The target is a plant protein, the 18 kDa Sin3-associated polypeptide: MSDGGKRQGGRALPPPPRGPPPPPPSRPRLEPVDREKTCPLLLRVFTKIGGHHSMEDFAVRGKEPKDEVQIYTWKDATLRELTDLVKEVAPAARRRNAKLSFAFVFPDKNGRFKVQEVGKTLSYGNGRLDDGKALAELGFEIGDYLDVAIV

The starting design is a 91-residue minibinder: QKSIIEELQELWEKAPELFEENPELKEKRRKLIRKFEDLMALRRMNRAMAVLQGREPVPSPELKEFEKEFKEDYEEFYKELKEQYEKRLSQ

Here is the predicted structure of the unmutated complex.
């Protein structure tokens, strides 16, 4: 190796050796499904244009918002997967520039329902924002509702 | 007030022995999970086809029918699991 340039007044800066990063693991063609012990979820989902429902919208049992849809999913579903499912049932989520905000709805220790934002996606995303975050990773618990603001 | 999902998951977690003692129930569980995986695959295909064809990702009639069948199987499985659990408690 000859740099041809030894005019630098200090040590030459050799390039460090670089190995390529390891490739991501390939999935087997027949994926093991370690979920035979886990029941698929039927997730109660509420959508609203312009913002999340308020805590008061959930305060009276049996009077939850009427825009409920039901989505079957695994607990490790990502927000990207949930976005695609919401787009199947909510036309507002299909707009080119639509943004989705996800919140969990659950009772606090006093029995009042909370609406807690947990992540955001783009309707036509490319793996940005919170696309890769799973329900379980975000703290979803059995019995929670999902509130989706479509902006 | 508990949803059918909450009740099913509680029953599933409370009595794993039901599946070891009841091969027919264990087989129904296996088929239900397989059908759910097929439902998810069909949804992904439906969305991919809609993108390729430049149309909105509205569920196809085939997807809607498959989901209806899955919902029926899911609810039937819940009823059977609950019945077997209550039967076991009476022993």
């Amino acid at each position: 190796m000859s740099d041809g340039g030894k005019r630098q007044g200090g040590r030459a800066l050799p390039p460090p050796p670089r190995g390529p990063p390891p490739p991501p693991p390939s999935r087997p063609r027949l994926e093991p499904v370690d979920r035979e012990k886990t029941c698929p979820l039927l997730l109660r989902v509420f959508t609203k244009i312009g913002g999340h429902h308020s805590m008061e919208d959930f305060a009276v049992r049996g009077k939850e918002p009427k825009d409920e849809v039901q989505i079957y999913t695994w607990k490790d579903a990502t927000l990207r997967e949930l976005t695609d499912l919401v787009k199947e049932v909510a036309p507002a989520a299909r707009r080119r520039n639509a943004k989705l905000s996800f919140a969990f709805v659950f009772p606090d220790k006093n029995g009042r329902f909370k609406v807690q934002e947990v992540g955001k996606t783009l309707s036509y995303g490319n793996g940005r924002l919170d696309d890769g975050k799973a329900l379980a990773e975000l703290g979803f618990e059995i019995g929670d509702y999902l509130d989706v603001a479509i902006v | 007030q508990k949803s059918i999902i909450e009740e099913l998951q509680e029953l599933w977690e409370k009595a794993p022995e039901l599946f070891e003692e009841n091969p027919e129930l264990k087989e129904k569980r296996r088929k239900l999970i397989r059908k759910f995986e097929d439902l998810m695959a069909l949804r992904r295909m439906n969305r991919a086809m809609a993108v390729l064809q430049g149309r909105e990702p509205v569920p196809s009639p085939e997807l809607k029918e498959f989901e209806k069948e899955f919902k029926e199987d899911y609810e039937e499985f819940y009823k059977e699991l609950k019945e077997q659990y209550e039967k076991r408690l009476s022993q």

The site combines target loops (R35 to P40, W74, I142 and G143), strands (L41, L42, Y72 and T73) and helices (D84, L85, E88 and R94). The binder meets it with helices 1, 3 and 4 and a loop. All structures here are modeled, and every statement about binding is a prediction drawn from a computed interface, with nothing measured. Each candidate is built on and compared with the working design, the best so far. Substitution positions always refer to the binder.

What happens with W to F at position 12 and R to Y at position 43? The pair is predicted to weaken binding greatly. In the working design, W12 on helix 1 lies against target K37, T38 and C39 and hydrogen-bonds to the K37 backbone. R43 on helix 3 touches target L85, hydrogen-bonds to the Y72 backbone and forms a salt bridge with E88. The candidate cannot be placed reliably, but F lacks the ring NH of W and Y lacks the charge of R, so either could be costly.

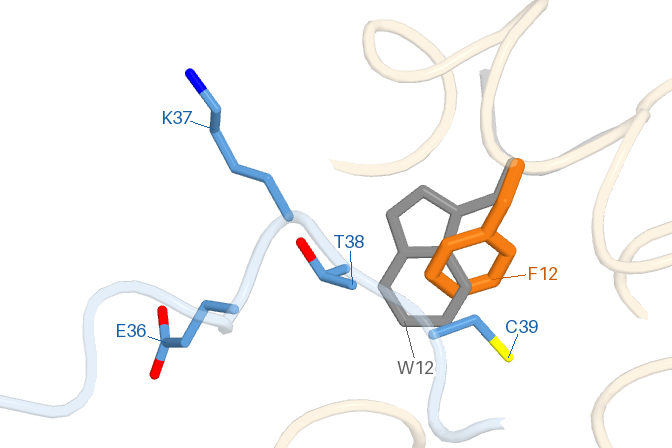
W to F at position 12 near target E36, K37, T38 and C39, with the candidate laid onto the earlier pose (old side chain gray, new orange, target residues blue). The close-ups each come from a single predicted structure, whose polar contacts are dashed; a bond that most other predictions lack is treated as absent in the text.

How about W to K at position 12 with Y to S at position 74? This candidate is expected to be a weaker binder. Y74 on helix 4 normally rests against target C39, P40 and Y72 and hydrogen-bonds to the P40 backbone. The new binding arrangement is uncertain, though losing both rings plausibly strips away much of the surface covering the target loop.

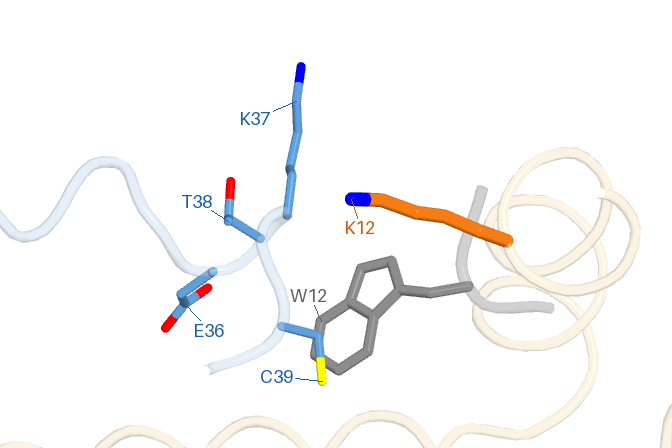
W to K at position 12 near target E36, K37, T38 and C39, with the candidate laid onto the earlier pose.

What follows from F to H at position 36 and R to I at position 43? Together they are expected to hurt badly, and no dependable pose emerges. F36 on helix 3 sits against a largely nonpolar patch of target P40, Y72, T73 and W74. The more polar H may suit that patch poorly, while I cannot pair with target E88.

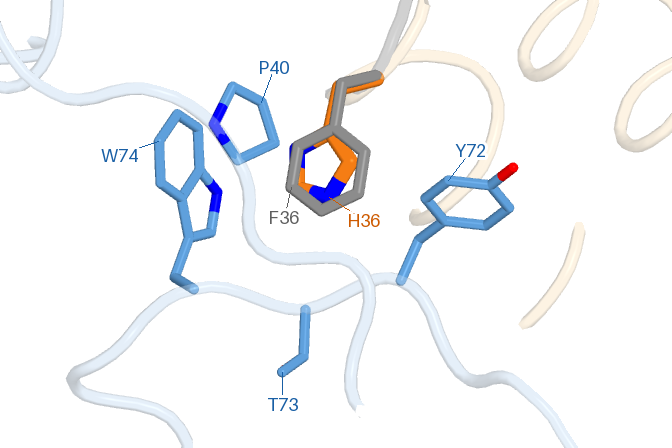
F to H at position 36 near target P40, Y72, T73 and W74, with the candidate laid onto the earlier pose.

What do E to D at position 6 and F to Y at position 70 do? They are predicted to weaken binding. E6 on helix 1 touches target I142 and G143, and F70 on helix 4 leans on target Y72. One substitution shortens a side chain and the other adds a hydroxyl, but without a trustworthy pose the cause remains open.

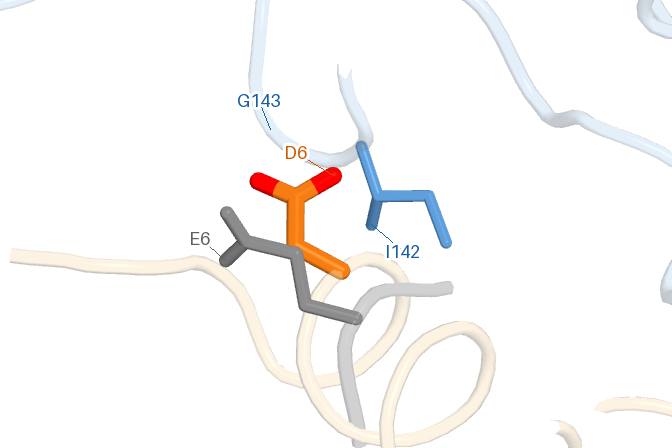
E to D at position 6, with target I142 and G143.

How does E to Q at position 56 fare alongside F to K at position 70? A much weaker binder is expected. E56, in the binder's loop, forms a salt bridge with target R94 that neutral Q cannot make, and K replaces the ring beside target Y72 with a charged chain. Either might matter, as the model cannot settle where this candidate sits.

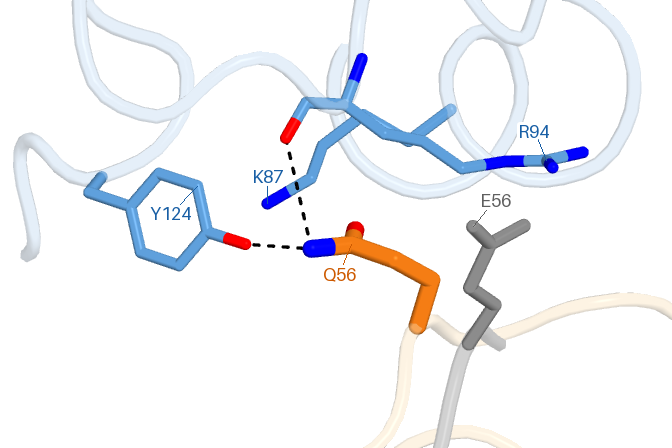
E to Q at position 56, with target K87, R94 and Y124.

What about P to V at position 59 and L to V at position 63? Predicted binding is essentially unchanged. V59 touches target E88 just as the loop proline did. L63 on helix 4 only grazed that residue, and V63 makes no lasting contact, while binder F70 gains one with target P40. These positions seem to tolerate a small nonpolar side chain, and the working design stays as it is.

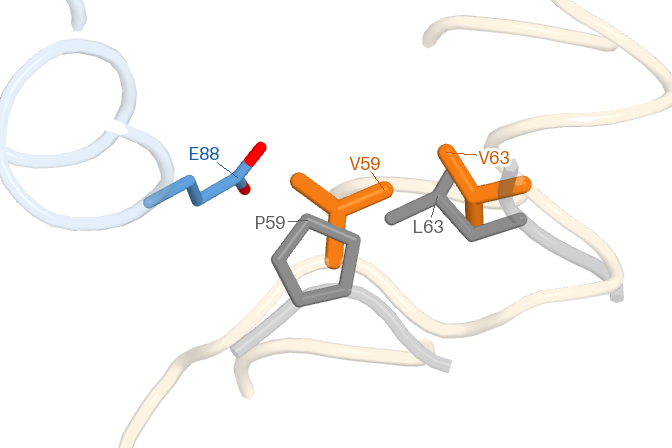
P to V at position 59 and L to V at position 63, with target E88.

What comes of Q to T at position 9 and I to V at position 33? The pair is predicted to strengthen binding. On helix 1, T9 keeps the contacts Q9 had with target C39 and I142 but gives up L41. On helix 3, V33 stays against target W74 and trades E36 for R35.

Other contacts shift too. The hydrogen bond from binder W12 moves from the backbone of target K37 to that of E36. Binder R29 also bonds to that E36 backbone, binder E13 bonds to the C39 backbone, and binder Y74 loses touch with C39. Smaller side chains may let the helices settle differently against the target loop, although neither substitution can be credited alone. Both are carried into the new working design.

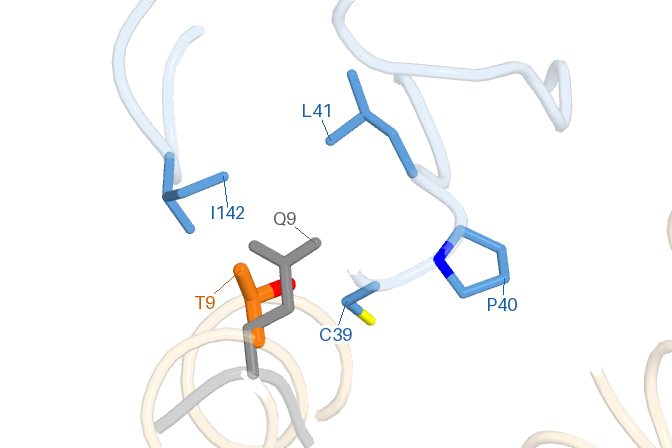
Q to T at position 9, with target C39, P40, L41 and I142.

What is the effect of F to L at position 36 with E to D at position 37? The combination is expected to hurt severely. L keeps a nonpolar group where F met target P40, Y72, T73 and W74, and D shortens a helix 3 residue that only brushed target R35 and W74. The candidate has no reliable placement, and the earlier contacts do not explain so large a loss.

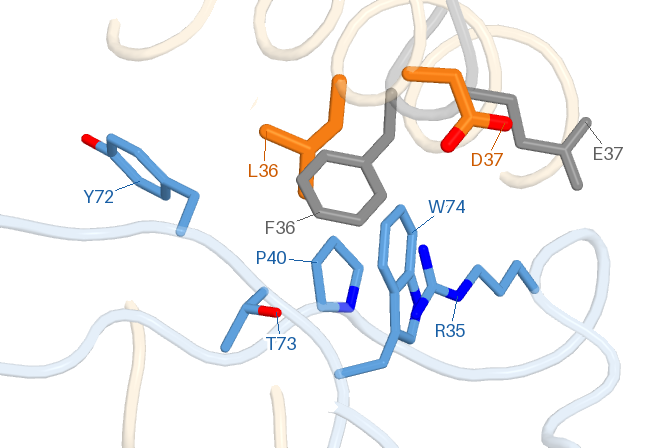
F to L at position 36 and E to D at position 37, with target R35, P40, Y72, T73 and W74.

How do F to E at position 36 and R to N at position 43 compare with the working design? They are predicted to weaken binding sharply. The pose is unresolved, but burying a carboxylate against target P40, Y72 and W74 would probably be costly. N is also too short and uncharged to reproduce the way R43 lies on target L85 and pairs with E88.

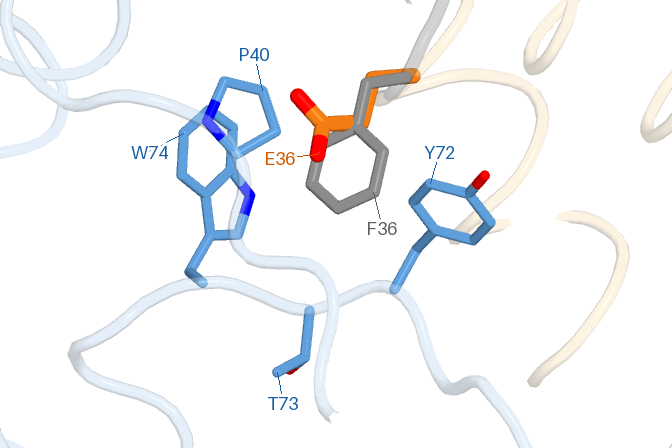
F to E at position 36 near target P40, Y72, T73 and W74, with the candidate laid onto the earlier pose.

Where do E to L at position 6 and R to F at position 47 lead? The result is expected to be a weaker binder. L6 keeps target I142 but loses G143. On helix 3, F47 still touches target D84, but the salt bridge that R47 makes with E88 in the working design is gone. A positive charge likely suits this acidic helix better than a ring does, though position 6 may contribute.

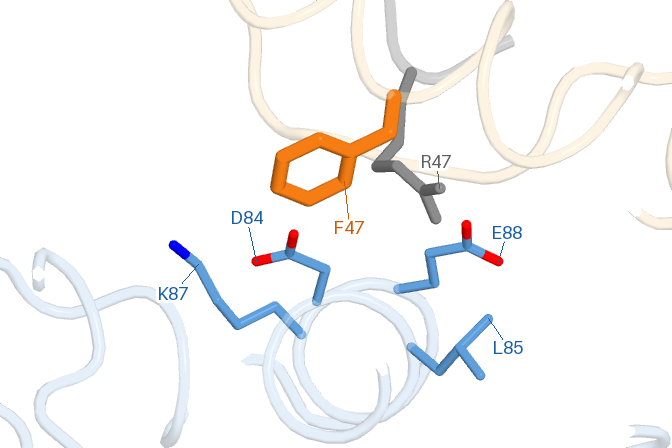
R to F at position 47, with target D84, L85, K87 and E88.

What happens with E to R at position 56 and L to E at position 63? These substitutions are expected to hurt. The salt bridge to target R94 gives way to two positive charges close together, and E63 finds no stable partner. Binder R43 also loses its salt bridge with target E88, and binder P59 no longer touches that residue. Repulsion may be unsettling this side of the interface.

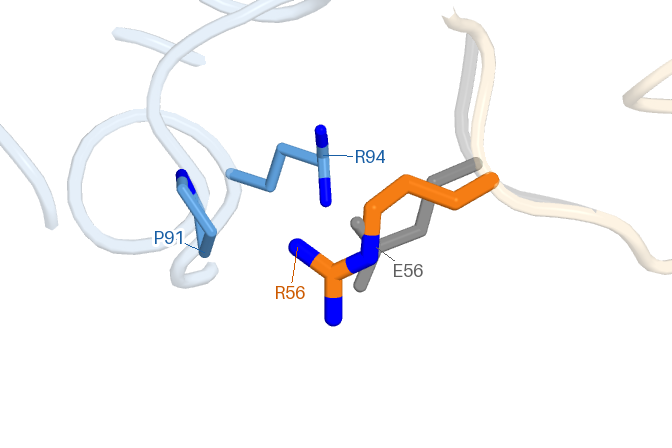
E to R at position 56 near target P91 and R94, with the old binder laid onto the new pose.

How about E to K at position 13 and R to Q at position 43? Binding is predicted to weaken greatly, and the model finds no convincing arrangement. E13 on helix 1 touches target T38, hydrogen-bonds to the C39 backbone and pairs with K75. K would put a like charge near K75, while Q43 could not form the salt bridge with target E88. Every candidate replacing R43 has fared much worse, always with a second substitution present.

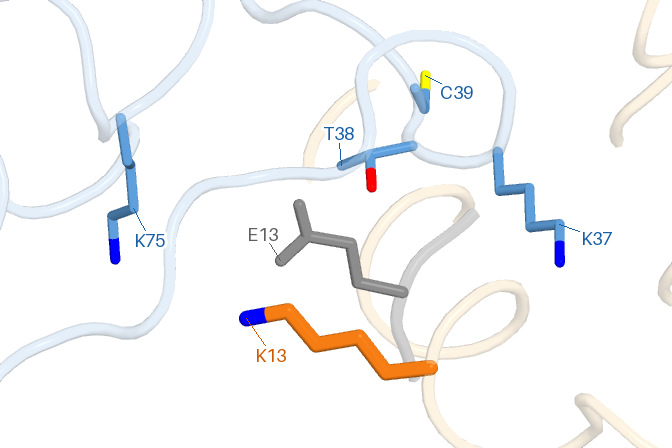
E to K at position 13, with target K37, T38, C39 and K75.

What do E to T at position 6 and T to V at position 9 bring? They are expected to leave binding about level, so neither is kept. T6 holds target I142 and lets go of G143, while V9 touches target C39 and I142 just as T9 did. This suggests that position 9 needs no hydroxyl and that the G143 contact is dispensable.

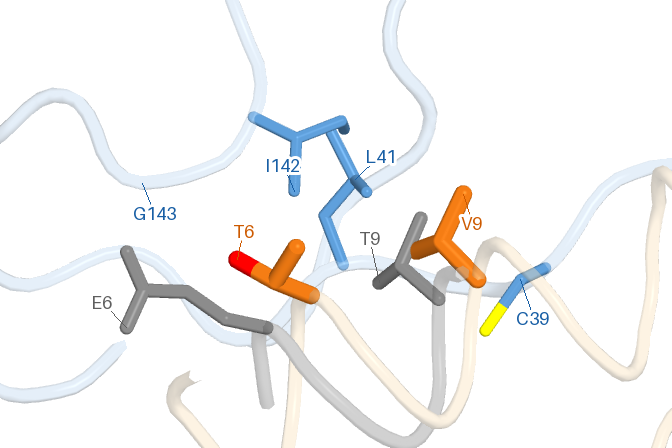
T to V at position 9 and E to T at position 6, with target C39, L41, I142 and G143.

What results from F to Y at position 36 and V to I at position 58? This candidate is expected to be a far weaker binder, with an uncertain pose. V58 in the loop only skims target R94. The added hydroxyl at position 36 may crowd the patch around target P40 and W74, but the two effects cannot be separated.

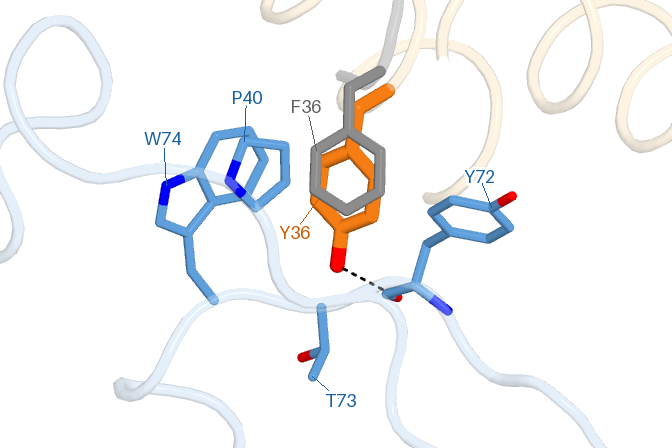
F to Y at position 36, with target P40, Y72, T73 and W74.

What happens with I to S at position 5 and F to L at position 36? The pair is predicted to strengthen binding greatly. Where I5 on helix 1 rested against target L42, S5 hydrogen-bonds to its backbone. L36 retains the contacts with target P40, Y72, T73 and W74. Binder E37 gains a salt bridge with target R35, and both E37 and binder M40 now lie against W74.

The smaller L may let helix 3 seat more closely. Since the same substitution fared badly alongside D37, its value probably depends on keeping the longer E37, on S5, or on both. This candidate becomes the working design.

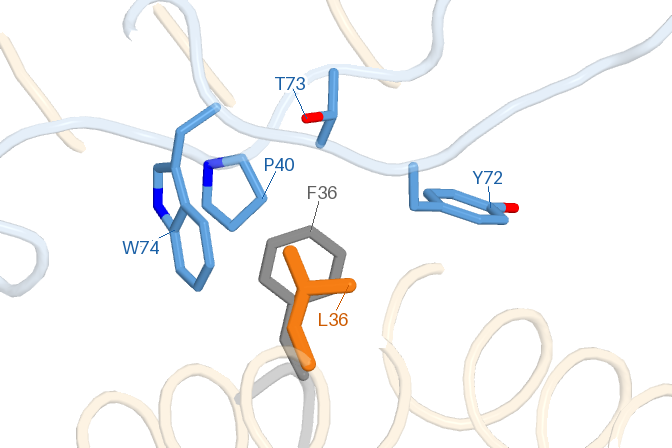
F to L at position 36, with target P40, Y72, T73 and W74.

The best design overall carries S5, T9, V33 and L36. It has a confidently modeled interface and is expected to be a much stronger binder than the start.

Its sequence is: QKSISEELTELWEKAPELFEENPELKEKRRKLVRKLEDLMALRRMNRAMAVLQGREPVPSPELKEFEKEFKEDYEEFYKELKEQYEKRLSQ

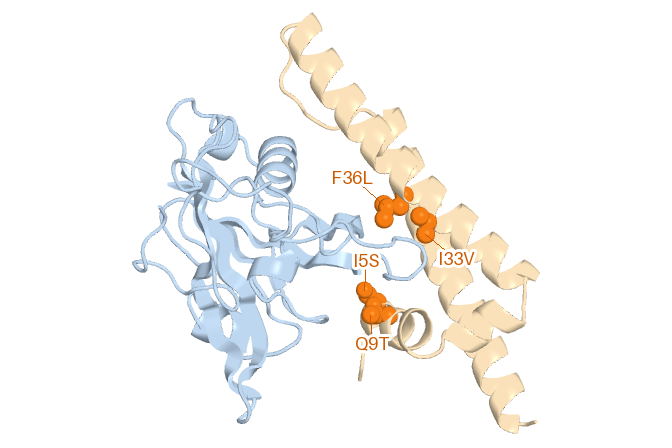
The final complex, with the target pale blue, the binder pale orange and side chains that differ from the start shown as orange spheres.

What does this target want from a binder? Along target E36 to L42, the predictions favor backbone hydrogen bonds from binder S5, W12, E13, R29 and Y74, with a compact T or V at position 9. Around target P40, Y72 and W74, they favor nonpolar side chains: V33, L36 in the company of S5 and E37, M40 and F70. At the charged edges, they favor binder R43 and R47 facing target E88, binder E56 facing R94, and binder E37 facing R35. Positions 6, 59 and 63 appear to allow some variation.

The predictions argue against polar or charged groups at position 36, positive charges at 13 or 56, shortening E37, and replacing W12, R43, R47, F70 or Y74. Because the substitutions came in pairs, each of these preferences remains an inference.